Scientist: The target is a transcriptional repressor from Alphaproteobacteria. Its site mixes acidic loops and exposed backbone with small hydrophobic patches, so a nanobody must make up for the water it strips from polar groups.

The target sequence is: MRDGLTRNETEVLALLRAADGPMSAYQLLSQMQHGPGAVAPPTVYRALKGLEDAGLVRKIETLRAWAAVKTDASGVVVICDDCGTVRTVTAPNLFETLHQSLEAEGFTEARQTIEVHGSCSDCTAGHRA

The starting nanobody, numbered sequentially along its chain, is: QVQLVESGGGLVQAGGSLRLSCAASGFTFSDYNMAWFRRAPGKEREFVAAIKAKTGRTFYTDSVKGRFTISRDHAKNTVSLQMNSLRPEDTAVYYCAAAEVPGGPDNPLYYDYWGQGTRVTVSA

Structure prediction before any mutation:
């Protein structure tokens, strides 16, 4: 929609891309206080909204936090509760089956969001290392 | 107000043991990932150990594996660090930290709350 990113959007995106996992608006606000001028909470939320509309970040609803989009935004979002890694897992049969079930109930869906929390293989294997 | 208060520090001979405790108040303790960090004189703060709220999984920096044990007591809202086989290089101020959002256990960016620290001195 809009060409280019604002200064605040650029900073928020850089923080999220450098992060080990999702960041809350509070954590982002805290990191942005090191720049010139005070940053207010609405500024962070506006930047997150703009980045989300651009497909560059995703809200993790169960954490009330955001992560940078690394791959195609479609699929099941999986979150490692140990290290915070967020991935998207492609599951077209799951989404098609859900769609068909909802159609049979007369429900017209607008969008689906599926978040799964667990532990990634690195954390399960690396815990003992 | 969220508060973390460390205790249990002191002077101990090399090879000895100490148990640090961190009392947590002002939040729902079971929701928070807890960690210990330390700062030796003239050094940067470093990760020691963490325990994850959702999984109970523990993480340790390599130099303390097998010697230190992190644990939590939900009834007392405390997290503890049992430190065995202490070495002079373990001398530091030890800080308790807490975070709600999961992230790398050793990344201080993800810890929202910090205690004031408790000093541990290990003599040769």
């Amino acid at each position: 929609m809009r060409d280019g990113l604002t200064r605040n959007e650029t900073e928020v995106l850089a923080l999220l891309r450098a992060a080990d996992g999702p960041m809350s608006a509070y954590q982002l606000l805290s990191q942005m206080q090191h720049g010139p001028g005070a940053v207010a909470p609405p500024t962070v939320y506006r930047a997150l909204k703009g980045l989300e509309d651009a497909g560059l970040v995703r809200k993790i609803e169960t954490l009330r936090a955001w992560a940078a989009v690394k791959t195609d935004a479609s699929g099941v979002v999986v979150i490692c509760d140990d290290c915070g890694t967020v991935r998207t897992v492609t599951a077209p049969n799951l989404f098609e089956t859900l769609h068909q079930s909802l159609e049979a109930e007369g429900f017209t869906e607008a969008r689906q969001t599926i978040e799964v929390h667990g532990s990634c293989s690195d954390c399960t294997a690396g815990h003992r290392a | 107000q969220v508060q973390l208060v460390e205790s249990g520090g002191g002077l101990v001979q090399a090879g000895g043991s100490l148990r640090l405790s961190c009392a947590a108040s002002g939040f729902t303790f079971s929701d928070y990932n807890m960690a210990w960090f330390r700062r030796a004189p003239g050094k940067e703060r470093e990760f020691v150990a963490a325990i994850k709220a959702k999984t109970g999984r523990t993480f340790y920096t390599d130099s303390v594996k097998g010697r230190f044990t992190i644990s939590r007591d939900h009834a007392k809202n405390t997290v503890s660090l049992q430190m065995n086989s202490l070495r002079p290089e373990d001398t530091a101020v030890y800080y308790c930290a807490a975070a709600e959002v999961p992230g790398g256990p050793d990344n201080p960016l993800y810890y929202d709350y910090w205690g004031q620290g408790t000093r541990v001195t290990v003599s040769a």

Colleague: Every structure and outcome here is computed rather than measured. At the start, the binder's CDR2 loop gathers around target Asp82, while CDR3 reaches from target Asp20 to Leu63 and Cys83.

Scientist: What does tyrosine in place of Asp112 do? This CDR3 aspartate only grazes target Gln27.

Colleague: Predicted binding is essentially unchanged, so the baseline, our best design so far, stays. The tyrosine rests against target Tyr26, Gln27 and Ser30, but binder Asn107 loses its hydrogen bond to target Asp20. Gains and losses may cancel.

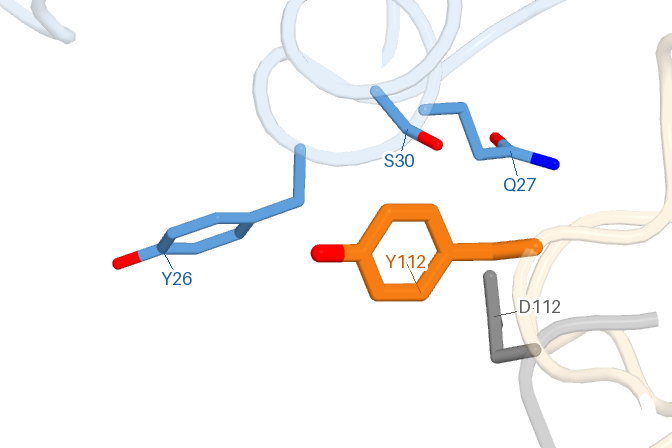
Tyrosine (orange) in place of Asp112 (gray), with target Tyr26, Gln27 and Ser30 (blue). Dashes in these pictures mark polar contacts in a single prediction; the text counts only contacts that most of the models share.

Scientist: Next come serine in place of Arg57 and aspartate in place of Tyr110. In CDR2, Arg57 forms a salt bridge with target Asp82. In CDR3, Tyr110 hydrogen-bonds to the target backbone at Asp20 and Gly21.

Colleague: The pair scores far below the baseline, with no reliable pose. Removing a salt bridge and bringing negative charge near Asp20 could both hurt.

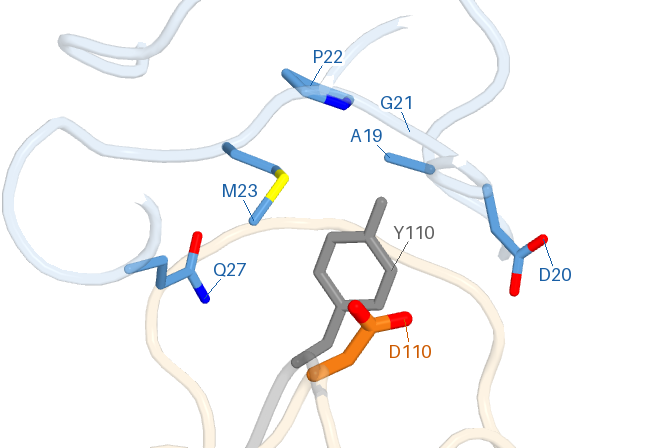
Aspartate in place of Tyr110, overlaid on the baseline pose near target Asp20, Gly21 and Met23.

Scientist: And tyrosine in place of Phe59, a CDR2 ring lying against target Asp82 and Cys123?

Colleague: Predicted binding is reduced. The pose is uncertain, but the added hydroxyl may be hard to accommodate.

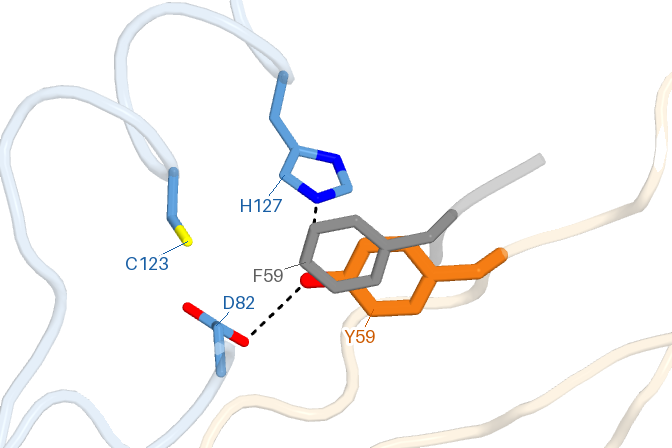
Tyrosine in place of Phe59, near target Asp82, Cys123 and His127.

Scientist: What about asparagine in place of Thr58, with tryptophan in place of Tyr110? Thr58, in CDR2, has no steady contact, while Tyr110 leans on target Gly21 and Met23.

Colleague: This variant underperforms in silico and has no dependable pose. Tryptophan lacks tyrosine's hydrogen-bonding hydroxyl, though either replacement could be responsible.

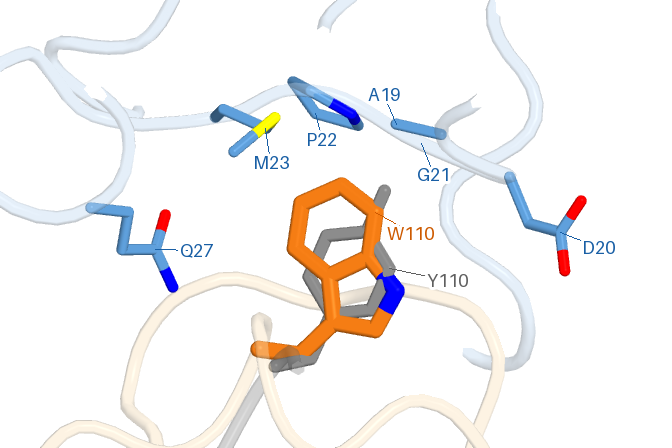
Tryptophan in place of Tyr110, near target Asp20, Gly21 and Met23.

Scientist: Then leucine in place of Ala53 and isoleucine in place of Val101? The CDR2 alanine makes no lasting contact, and the CDR3 valine touches target Pro22.

Colleague: Together they are expected to reduce affinity sharply. Extra bulk might disturb either loop, but there is no trustworthy pose to explain it.

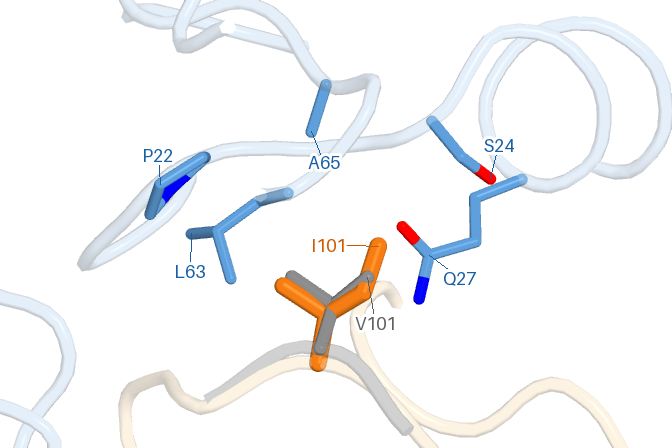
Isoleucine in place of Val101, near target Pro22, Leu63 and Ala65.

Scientist: In CDR3, Pro102 nestles against target Leu63, Asp81 and Gly84. How does isoleucine in place of Pro102 fare?

Colleague: It scores far below the baseline and cannot be placed with confidence. Proline's compact ring restricts the backbone, which probably shapes the loop for this surface.

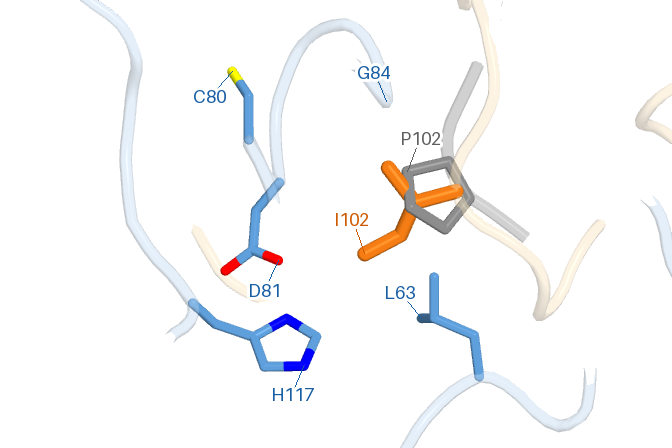
Isoleucine in place of Pro102, near target Leu63, Asp81 and Gly84.

Scientist: And methionine in place of Arg57? Besides pairing with target Asp82, the arginine hydrogen-bonds to Ser119 and touches His127.

Colleague: Predicted binding is greatly reduced, and no clear pose emerges. Methionine is long but uncharged, so it probably gives up those polar contacts with nothing to compensate.

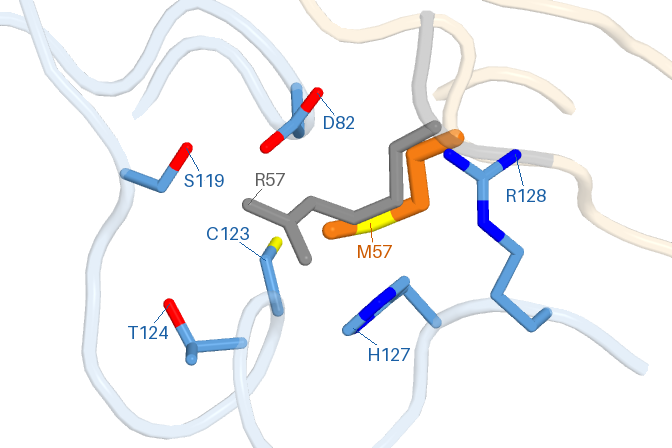
Methionine in place of Arg57, near target Asp82, Ser119 and His127.

Scientist: What about arginine in place of Glu100, a CDR3 residue without a steady target contact?

Colleague: It outperforms the baseline in silico and is carried forward. Arg100 hydrogen-bonds to the backbone of target Leu63, and binder Val101 gains contact with target Ala65. The new bond and a better charge match to the acidic site probably outweigh repulsion from nearby target Arg64.

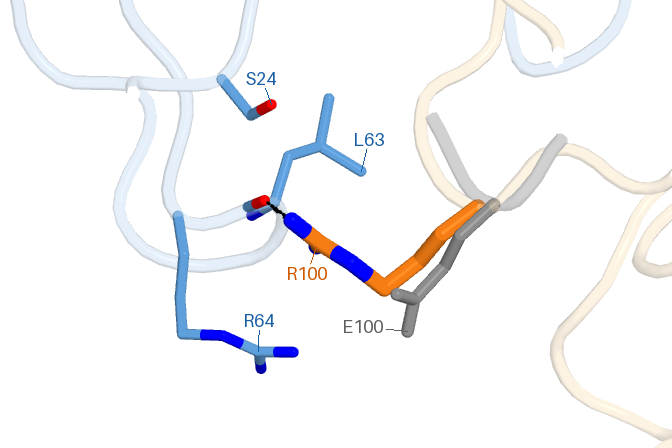
Arginine in place of Glu100, near target Ser24, Leu63 and Arg64.

Scientist: The next trial puts serine in place of Ala53, which has no regular partner, and glutamate in place of Arg100, which bonds to target Leu63. What happens?

Colleague: It scores far below the new baseline. Neither new residue holds a target contact. Losing the arginine's bond is a likely cause, given the previous trial, but the serine may contribute.

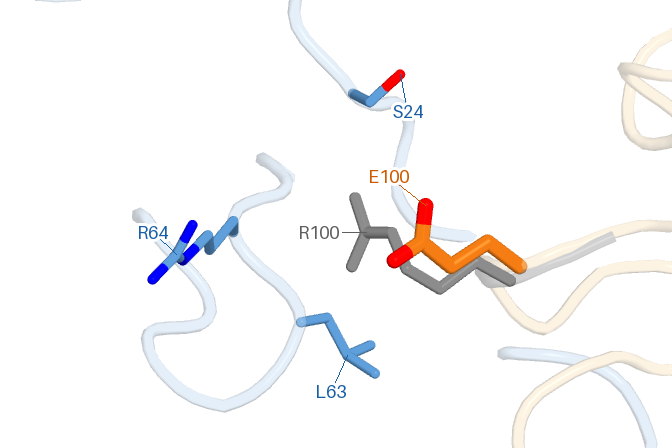
Glutamate in place of Arg100, near target Ser24, Leu63 and Arg64.

Scientist: How does tyrosine in place of Phe59 do on this baseline, where the ring touches target Asp82?

Colleague: It underperforms by a wide margin in silico. Tyrosine only brushes target Asp82 and Cys123, and CDR3 loses hydrogen bonds to target Leu63, Cys83 and Asp20. The hydroxyl may shift how the whole binder sits.

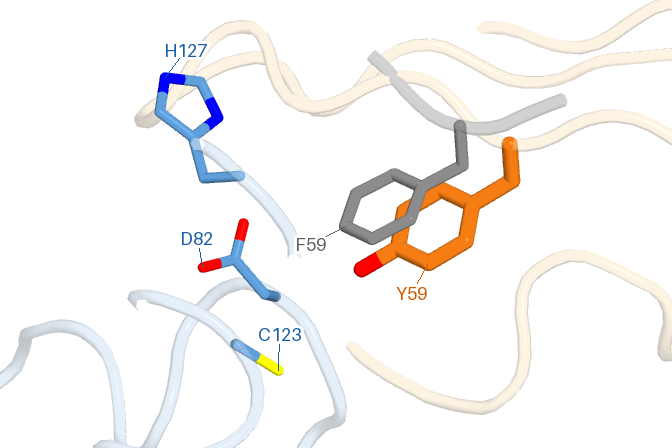
Tyrosine in place of Phe59, beside target Asp82, Cys123 and His127.

Scientist: And aspartate in place of Arg100, the partner of target Leu63's backbone?

Colleague: That is expected to reduce affinity greatly, and the pose is unresolved. Like glutamate, aspartate cannot donate that hydrogen bond, and its charge probably suits the site poorly.

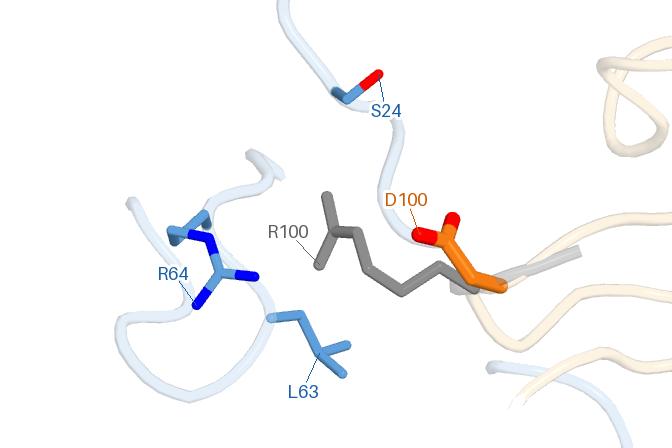
Aspartate in place of Arg100, near target Ser24, Leu63 and Arg64.

Scientist: What of tyrosine in place of Arg57, with leucine in place of Val101? Arg57 now engages target Asp82, Ser119, Cys123 and Thr124, while Val101 touches target Pro22 and Ala65.

Colleague: Predicted binding is about the same, and the baseline stays. The tyrosine lies against target Asp82 and His127, and the leucine against target Met23, Ser24, Leu63 and Ala65. New packing may offset the lost salt bridge and a lost backbone bond to target Cys83.

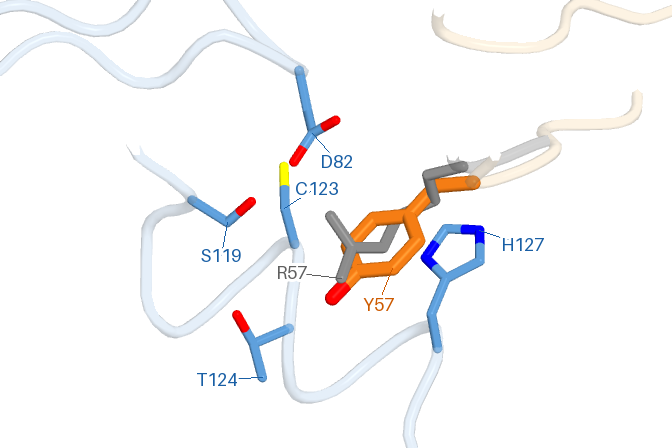
Tyrosine in place of Arg57, near target Asp82, Cys123 and His127.

Scientist: Next are arginine in place of Gly104 and arginine in place of Tyr110, both in CDR3. The glycine bonds backbone to backbone with target Cys83, and the tyrosine contacts target Asp20, Gly21, Met23 and Gln27.

Colleague: Predicted binding is improved, and both join the baseline. Arg104 keeps the Cys83 bond and adds one from its backbone to Asp20. Arg110 forms a salt bridge with Asp20 and hydrogen-bonds to the backbone of target Pro22. Positive charge plausibly suits this loop, though the trial cannot divide the credit.

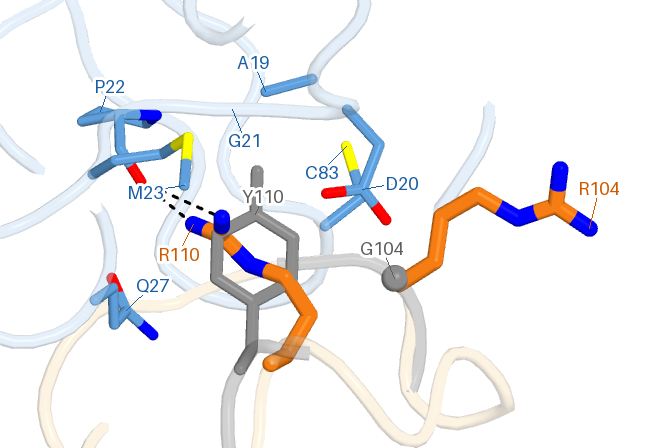
Arginines in place of Gly104 and Tyr110, near target Asp20, Pro22 and Cys83.

Scientist: Then arginine in place of Gly103 and glutamine in place of Arg110? This CDR3 glycine skims target Asp20 and Asp82 through Gly84, while Arg110 pairs with Asp20.

Colleague: The variant scores far below the baseline. Arg103 reaches target Gly21, Pro22 and Gln27, but Gln110 hardly meets the target. The lost salt bridge, the loss of glycine's flexibility, or both may be responsible.

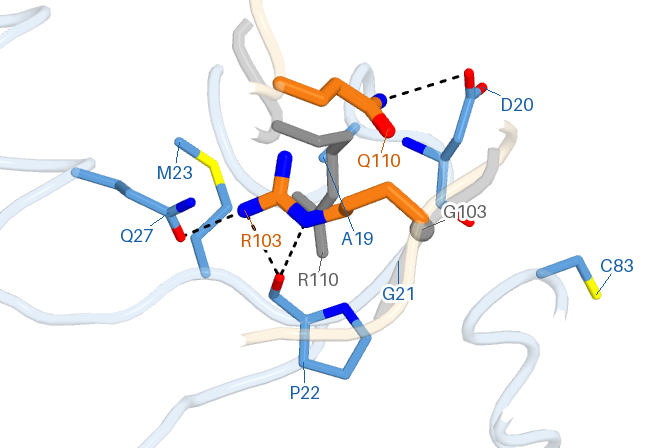
Arginine in place of Gly103 and glutamine in place of Arg110, near target Asp20, Pro22 and Gln27.

Scientist: And serine in place of Arg104, which contacts target Asp20 and Cys83?

Colleague: It underperforms in silico. Serine hydrogen-bonds to Asp20, but the backbone bond to Cys83 disappears. Losing that bond along with the positive charge may explain the drop.

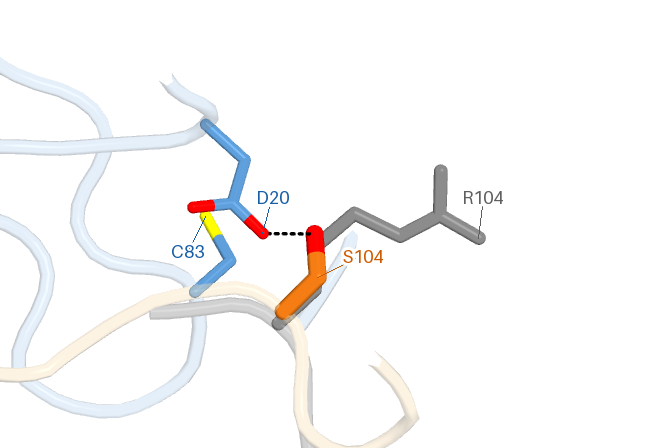
Serine in place of Arg104, near target Asp20 and Cys83.

Scientist: Which design ranks highest overall?

Colleague: The one carrying Arg100, Arg104 and Arg110. Its predicted binding is greatly improved over the start, with moderate confidence in the modelled interface.

Its sequence is: QVQLVESGGGLVQAGGSLRLSCAASGFTFSDYNMAWFRRAPGKEREFVAAIKAKTGRTFYTDSVKGRFTISRDHAKNTVSLQMNSLRPEDTAVYYCAAARVPGRPDNPLRYDYWGQGTRVTVSA

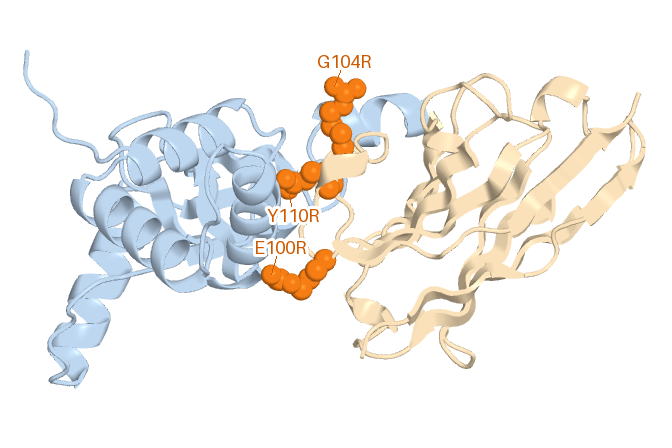
The whole final complex, with the target pale blue, the binder pale orange and side chains that differ from the start as orange spheres.

Scientist: So what does this target want from a binder?

Colleague: The predictions favor arginines in CDR3: Arg100 reaching the backbone of target Leu63, and Arg104 and Arg110 beside target Asp20. Between them, they favor compact hydrophobic packing from binder Val101 and Pro102. In CDR2, Lys52, Thr55, Arg57 and Phe59 surround target Asp82. Tyrosine at binder position 57 is tolerated alongside Leu101, but is untested alone.

They disfavor acidic side chains at binder position 100, a hydroxyl on the ring at 59, methionine at 57, isoleucine at 102 and serine at 104. Extra contact alone, as with tyrosine at 112, need not improve predicted binding.